Substitutions in a minibinder against a MarR family regulator

The target was a DNA-binding transcriptional regulator of the MarR family, from Halopseudomonas.

Target sequence: MVQTIRDANLPLPGTHVRILKAVCYVQACTARRIAQRMRRDKAQITRVLNDLLEAGLISKACNPADKRSHLLHPTPAGEAMMQRIQELEQQTLTRMTCDLTQAEVEHFIRIAWHMTQNLEGDLPPDS

Starting binder sequence: NNMSPEGRLIAKFLRLFFKAQRYIIHFVRKVGLSKKKARYAELMAVLYVLLMLADGDDNEGTVPDVALDIGKEVNGTPDDELEKMFDEVDQ

The structures and effects described here are a structural model's predictions, plausible but never checked by measurement.

We began with tyrosine in place of Leu14 and valine in place of Leu47. Predicted binding by this mutant fell far behind that of the parent, our starting design. Leu14, in the binder's first helix, had rested against the target's Ala112 and Met115, and Leu47, in the second, against its Glu89 and Leu93. The mutant could not be placed reliably on the target, so crowding by tyrosine and a gap left by valine were only guesses.

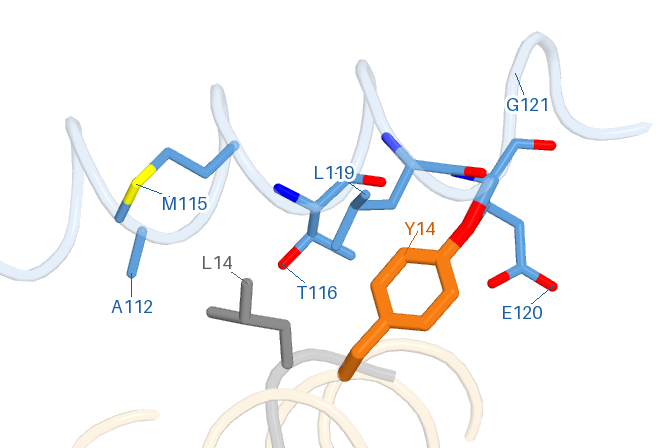
Tyrosine in place of Leu14 near the target's Ala112, Met115 and Thr116, with the old side chain gray, the new one orange and target residues blue. Only one of the repeated predictions is pictured each time, with dashes for its possible hydrogen bonds; the discussion ignores those that don't recur across predictions.

Carrying arginine in place of Asp69, the binder was predicted to bind less well than the parent. This third-helix aspartate had only grazed the target's Lys21 and Tyr25. The mutant's position was uncertain, but a positive charge may have been unwelcome near that lysine and the target's Arg18 and Arg37.

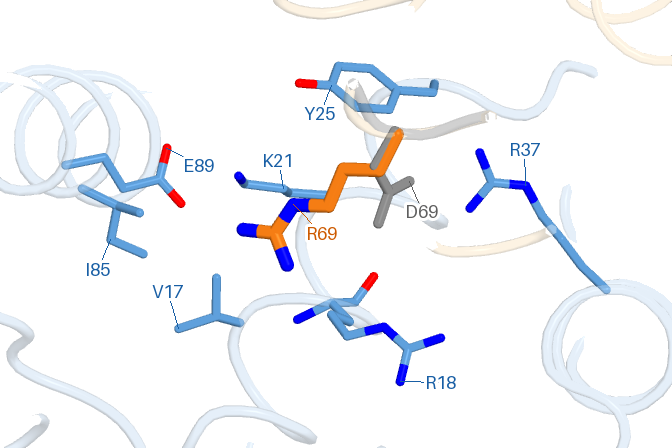
Arginine in place of Asp69, overlaid on the parent's pose, near the target's Lys21, Tyr25 and Arg37.

Introducing valine in place of both Arg22 and Tyr40 greatly decreased the predicted affinity. Arg22 had hardly reached the target's Trp113, whereas Tyr40, in the second helix, had lain against its Gln90 and Leu93. Losing the ring seemed the likelier cause, though no dependable complex emerged to show it.

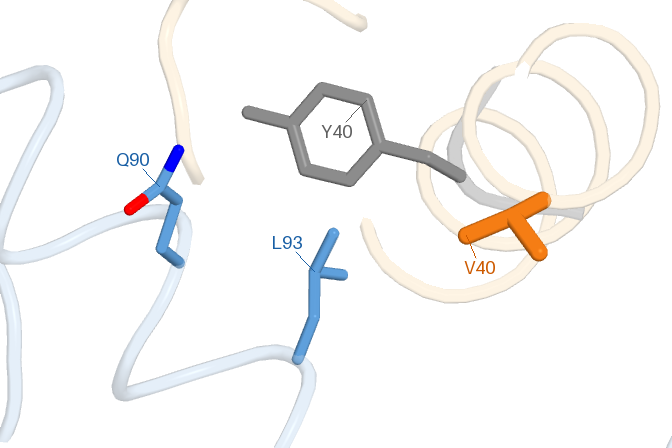
Valine in place of Tyr40, overlaid on the parent's pose, with the target's Gln90 and Leu93.

Then came lysine in place of both Ala38 and Glu83, and modelled binding far surpassed the parent's. Neither old residue had held a steady contact. Lys38, in the second helix, made none either, and Lys83, in the fourth, just brushed the target's Gln36. Elsewhere, the binder's Tyr40 gained a hydrogen bond to the target's Gln90 and Leu47 reached its Met96, while Leu43 and Asp55 gave up contacts. These shifts hardly explained so large a gain, and neither lysine could take sole credit. This mutant became the parent.

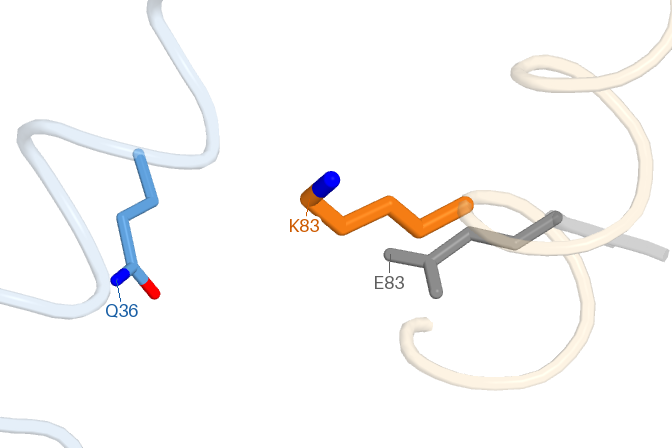
Lysine in place of Glu83, beside the target's Gln36.

With methionine in place of Leu14 and phenylalanine in place of Glu73, the binder was severely impaired in predicted binding. Besides altering the leucine against the target's Ala112 and Met115, this removed a third-helix salt bridge to its Lys21 and a hydrogen bond to its Tyr25. Phenylalanine could supply neither bond, a plausible cost, but the model found no convincing way to dock the mutant.

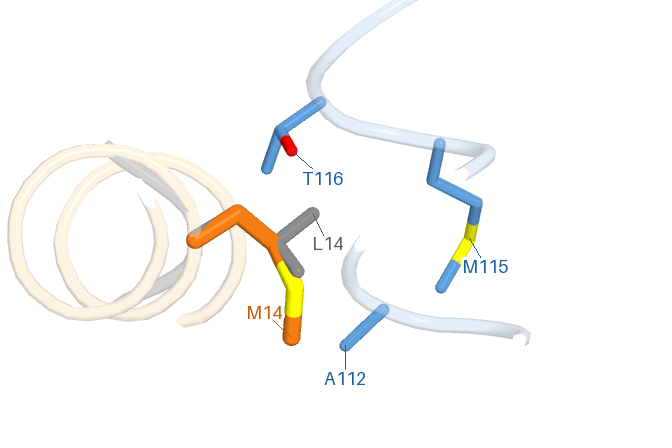
Methionine in place of Leu14, overlaid on the parent's pose, with the target's Ala112, Met115 and Thr116.

Putting tyrosine in place of Arg22 and asparagine in place of Met44 sharply lowered the expected affinity. Arg22 had no lasting contact in this parent, while Met44, in the second helix, leaned on the target's Leu93. A short polar side chain probably suited that greasy neighbor poorly, although the placement was unreliable and the tyrosine might have contributed.

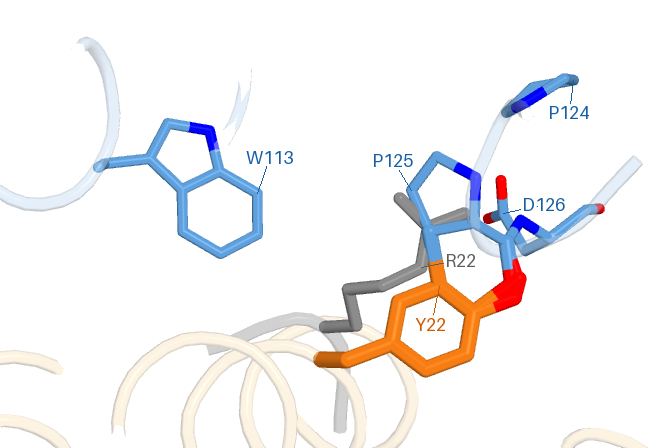
Tyrosine in place of Arg22, near the target's Trp113 and Pro124.

The next mutant had only asparagine in place of Tyr40, and its predicted binding trailed the parent's by a wide margin. Tyrosine had hydrogen-bonded to the target's Gln90 and covered its Leu93, but asparagine held on to neither. Being polar was apparently not enough without the ring's reach and surface.

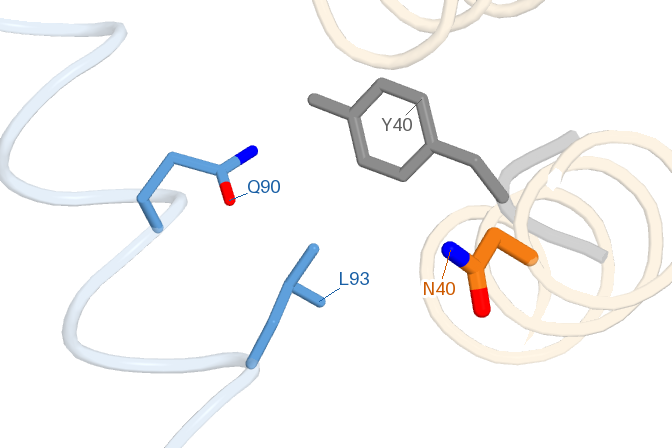
Asparagine in place of Tyr40, with the target's Gln90 and Leu93.

Bearing threonine in place of Leu14 and leucine in place of Asp69, the binder was computed to bind far more weakly. In this parent, Asp69 had formed a salt bridge with the target's Arg37, which leucine could not do. Threonine also offered less hydrophobic surface to the target's Ala112 and Met115. Either could have mattered, and there was no trustworthy structure to consult.

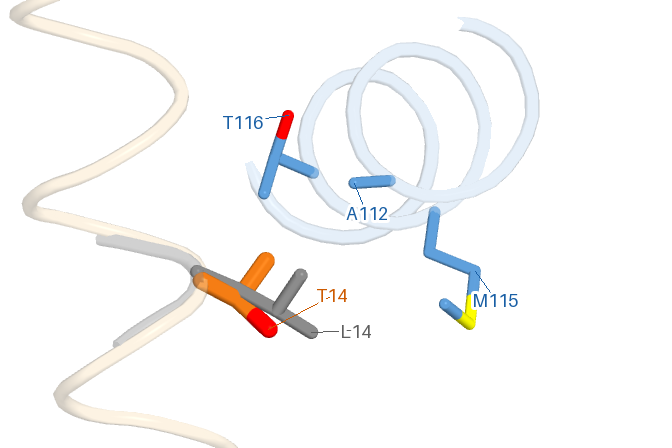
Threonine in place of Leu14, overlaid on the parent's pose, with the target's Ala112, Met115 and Thr116.

Introducing leucine in place of Arg15 and methionine in place of Lys72 left the predicted affinity about the same. Arg15, in the first helix, had no steady partner, and leucine merely skimmed the target's Glu120. In the third helix, methionine lay against the target's Tyr25 as lysine had, suggesting that this contact relied on the length of the side chain more than its charge. We kept the parent.

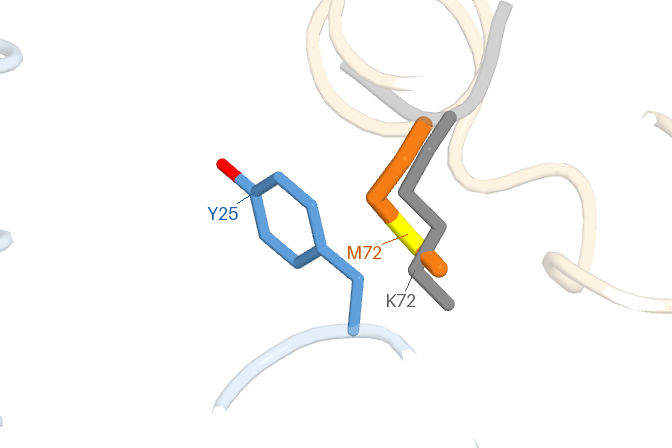
Methionine in place of Lys72, beside the target's Tyr25.

With isoleucine in place of Gln21 and tyrosine in place of Leu47, modelled binding fell short of the parent's. Isoleucine preserved the first helix's contact with the target's Trp113. Tyrosine still met the target's Glu89, Thr92 and Leu93 but lost its Met96, and the binder's neighboring Tyr48 let go of Glu89. Perhaps the ring was too bulky for the leucine's seat, though it was not tested alone.

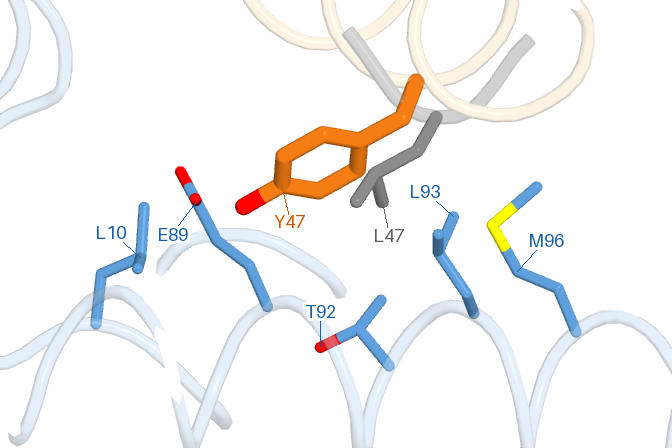
Tyrosine in place of Leu47, among the target's Glu89, Thr92, Leu93 and Met96.

Carrying glutamate in place of Leu43 and glutamine in place of Leu51, the binder was much weaker in predicted binding. Leu43 had nestled against the target's Thr97 and Val105, and glutamate traded the valine for the target's Leu93. Leu51 had rested on the target's Arg6, whereas glutamine only brushed its Leu10 and Glu89. Making this hydrophobic face of the second helix polar was probably costly, especially with a charge beside a leucine.

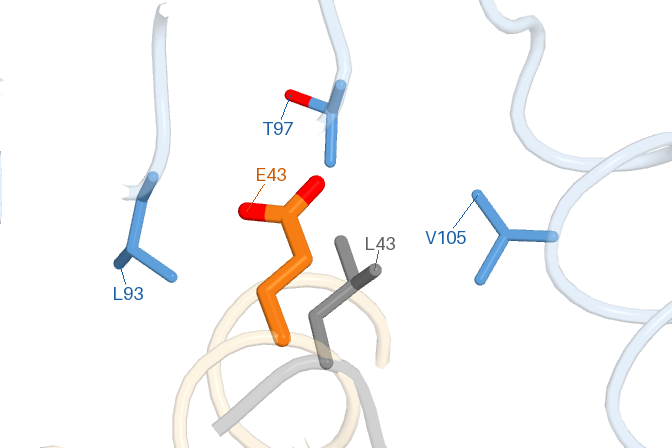
Glutamate in place of Leu43, with the target's Leu93, Thr97 and Val105.

Placing asparagine at Gln21 and glutamate at Asp79 greatly reduced the computed affinity. Gln21 had touched the target's Trp113, and Asp79, in the fourth helix, had met its Val26 and formed a salt bridge with its Arg37. Each substitution kept the chemistry and altered the length by one carbon. Reach may have mattered, but with the docking in doubt, the size of the loss went unexplained.

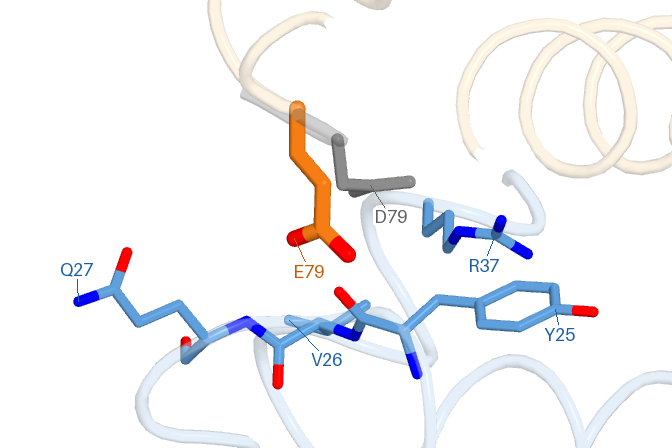
Glutamate in place of Asp79, overlaid on the parent's pose, near the target's Val26 and Arg37.

Predicted binding with tryptophan in place of Asp65 lagged far behind the parent's. This third-helix aspartate had made salt bridges to the target's Arg18 and Arg37. Tryptophan lay against that Arg37 and hydrogen-bonded to its backbone, but both bridges vanished, as did hydrogen bonds from the binder's Tyr40 and Thr62. The basic patch seemed to prefer a small acid to a large ring.

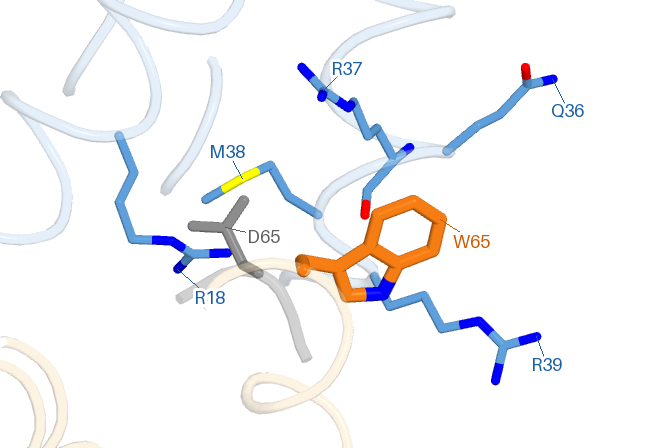
Tryptophan in place of Asp65, near the target's Arg18, Arg37 and Met38.

Given methionine in place of Ile25 and threonine in place of Glu42, the binder was improved in predicted binding. Isoleucine had touched only the target's Trp113, while the longer, more flexible methionine also reached its Thr116, Gln117 and Glu120. Threonine kept the contact with the target's Ile109 and added a hydrogen bond to its Trp113. The first helix's contacts shifted too, with the binder's Phe18 picking up the target's Met115 and Leu119 as Leu14 lost its hold. Either substitution could have helped, and both went into the new parent.

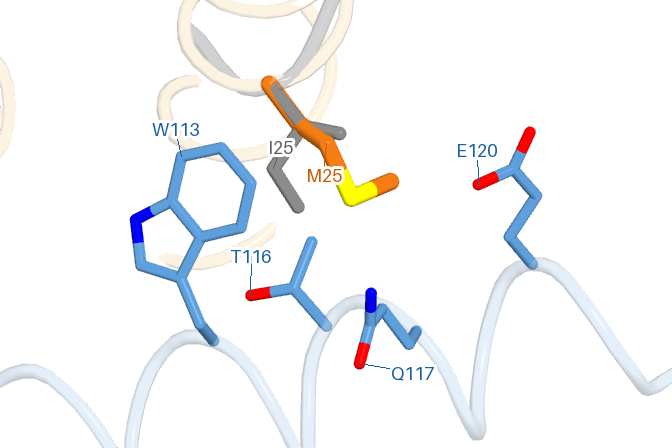
Methionine in place of Ile25, with the earlier binder overlaid on the mutant's pose, near the target's Trp113, Thr116, Gln117 and Glu120.

Introducing glutamine in place of Tyr48 increased the expected affinity. This second-helix tyrosine had pressed against the target's Glu89 and hydrogen-bonded to both it and the target's Lys21. Glutamine kept only the bond to the glutamate, while the binder's Asp69 gained contact with the target's Tyr25. A slimmer polar group may have fitted better between those charges, though the contacts did not settle it. This became the parent.

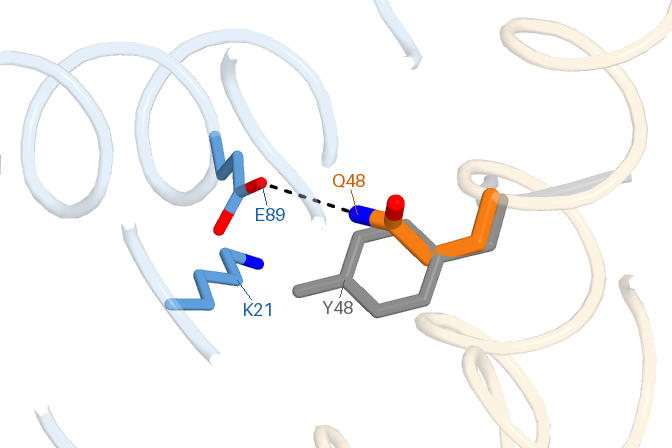
Glutamine in place of Tyr48, with the target's Lys21 and Glu89.

With leucine in place of Gln21 and serine in place of Thr62, predicted binding resembled the parent's. Leucine retained the glutamine's contact with the target's Thr116 and added its Ala112. Serine, in the third helix, kept a hydroxyl and the hydrogen bond to the target's Arg40, but no longer leaned on its Arg18. Gains and losses here and elsewhere apparently balanced, and the parent stayed.

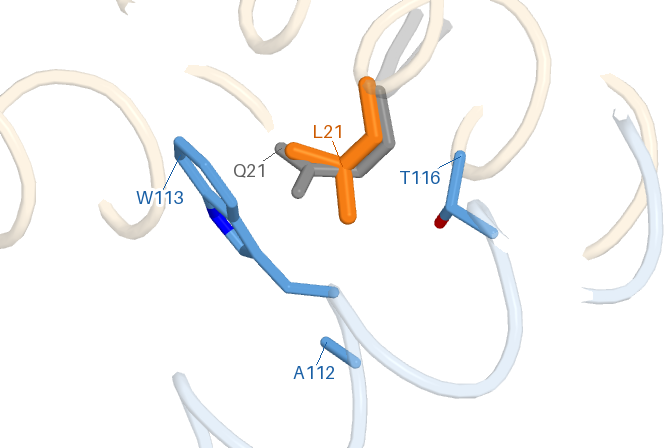
Leucine in place of Gln21, near the target's Ala112, Trp113 and Thr116.

Carrying tyrosine in place of Leu51 and lysine in place of Leu68, the binder was impaired in modelled binding. Tyrosine extended the leucine's contact with the target's Leu10 to its Arg6 and Glu89. Lysine, however, lost the hold Leu68 had on the target's Arg37, possibly through charge repulsion. The binder's Tyr40 also parted from the target's Gln90, and either substitution might have been responsible.

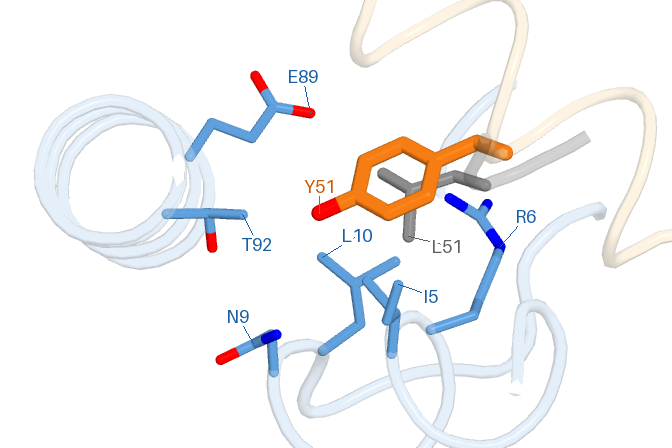
Tyrosine in place of Leu51, near the target's Arg6, Leu10 and Glu89.

Introducing lysine in place of Val31 and asparagine in place of Tyr40 cut the predicted affinity steeply. Position 31, in the first helix, made no stable contact before or after. Asparagine again abandoned the target's Gln90 and Leu93, and its earlier showing alone suggested that it accounted for much of the loss.

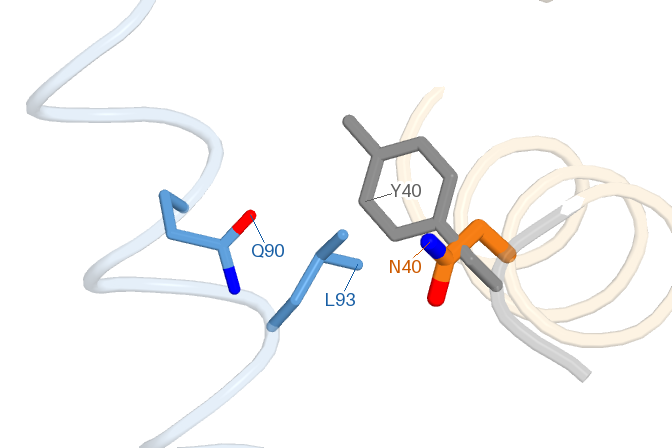
Asparagine in place of Tyr40 in the Lys31 mutant, with the target's Gln90 and Leu93.

The best design overall therefore carried Met25, Lys38, Thr42, Gln48 and Lys83. It had a confidently modelled interface and was predicted to bind far better than the starting binder.

Final binder sequence: NNMSPEGRLIAKFLRLFFKAQRYIMHFVRKVGLSKKKKRYATLMAVLQVLLMLADGDDNEGTVPDVALDIGKEVNGTPDDELKKMFDEVDQ

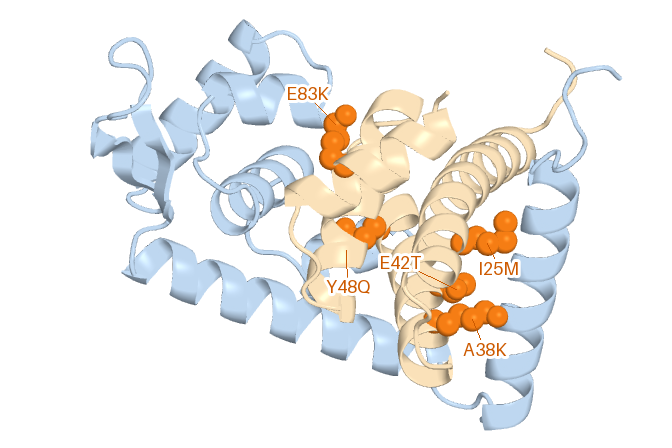
The final complex, with the target pale blue, the binder pale orange and the side chains that differ from the start as orange spheres.

So what did this target want? The predictions favored a largely hydrophobic second helix, with Leu43, Met44, Val46 and Leu47 covering the target's surface around Leu93, Met96 and Phe108. Beside them they favored tyrosine at binder position 40, long enough to reach the target's Gln90, and glutamine over tyrosine at 48. Around the target's Trp113 and Thr116, they favored the binder's Phe18 with a flexible methionine at 25 and a small hydrogen-bonding threonine at 42, the last two tested only together. The lysines at 38 and 83 likewise helped as a pair, for unclear reasons.

Facing the target's Arg18, Lys21, Arg37 and Arg40, the predictions favored keeping the acids at binder positions 57, 65, 69, 73 and 79, with the most direct evidence at 65 and 69. Binder positions 15, 62 and 72 appeared more forgiving. The substitutions to avoid were short side chains at 40, a bulky ring at 65, a positive charge at 69 and, less certainly, polar groups on the second helix's hydrophobic face.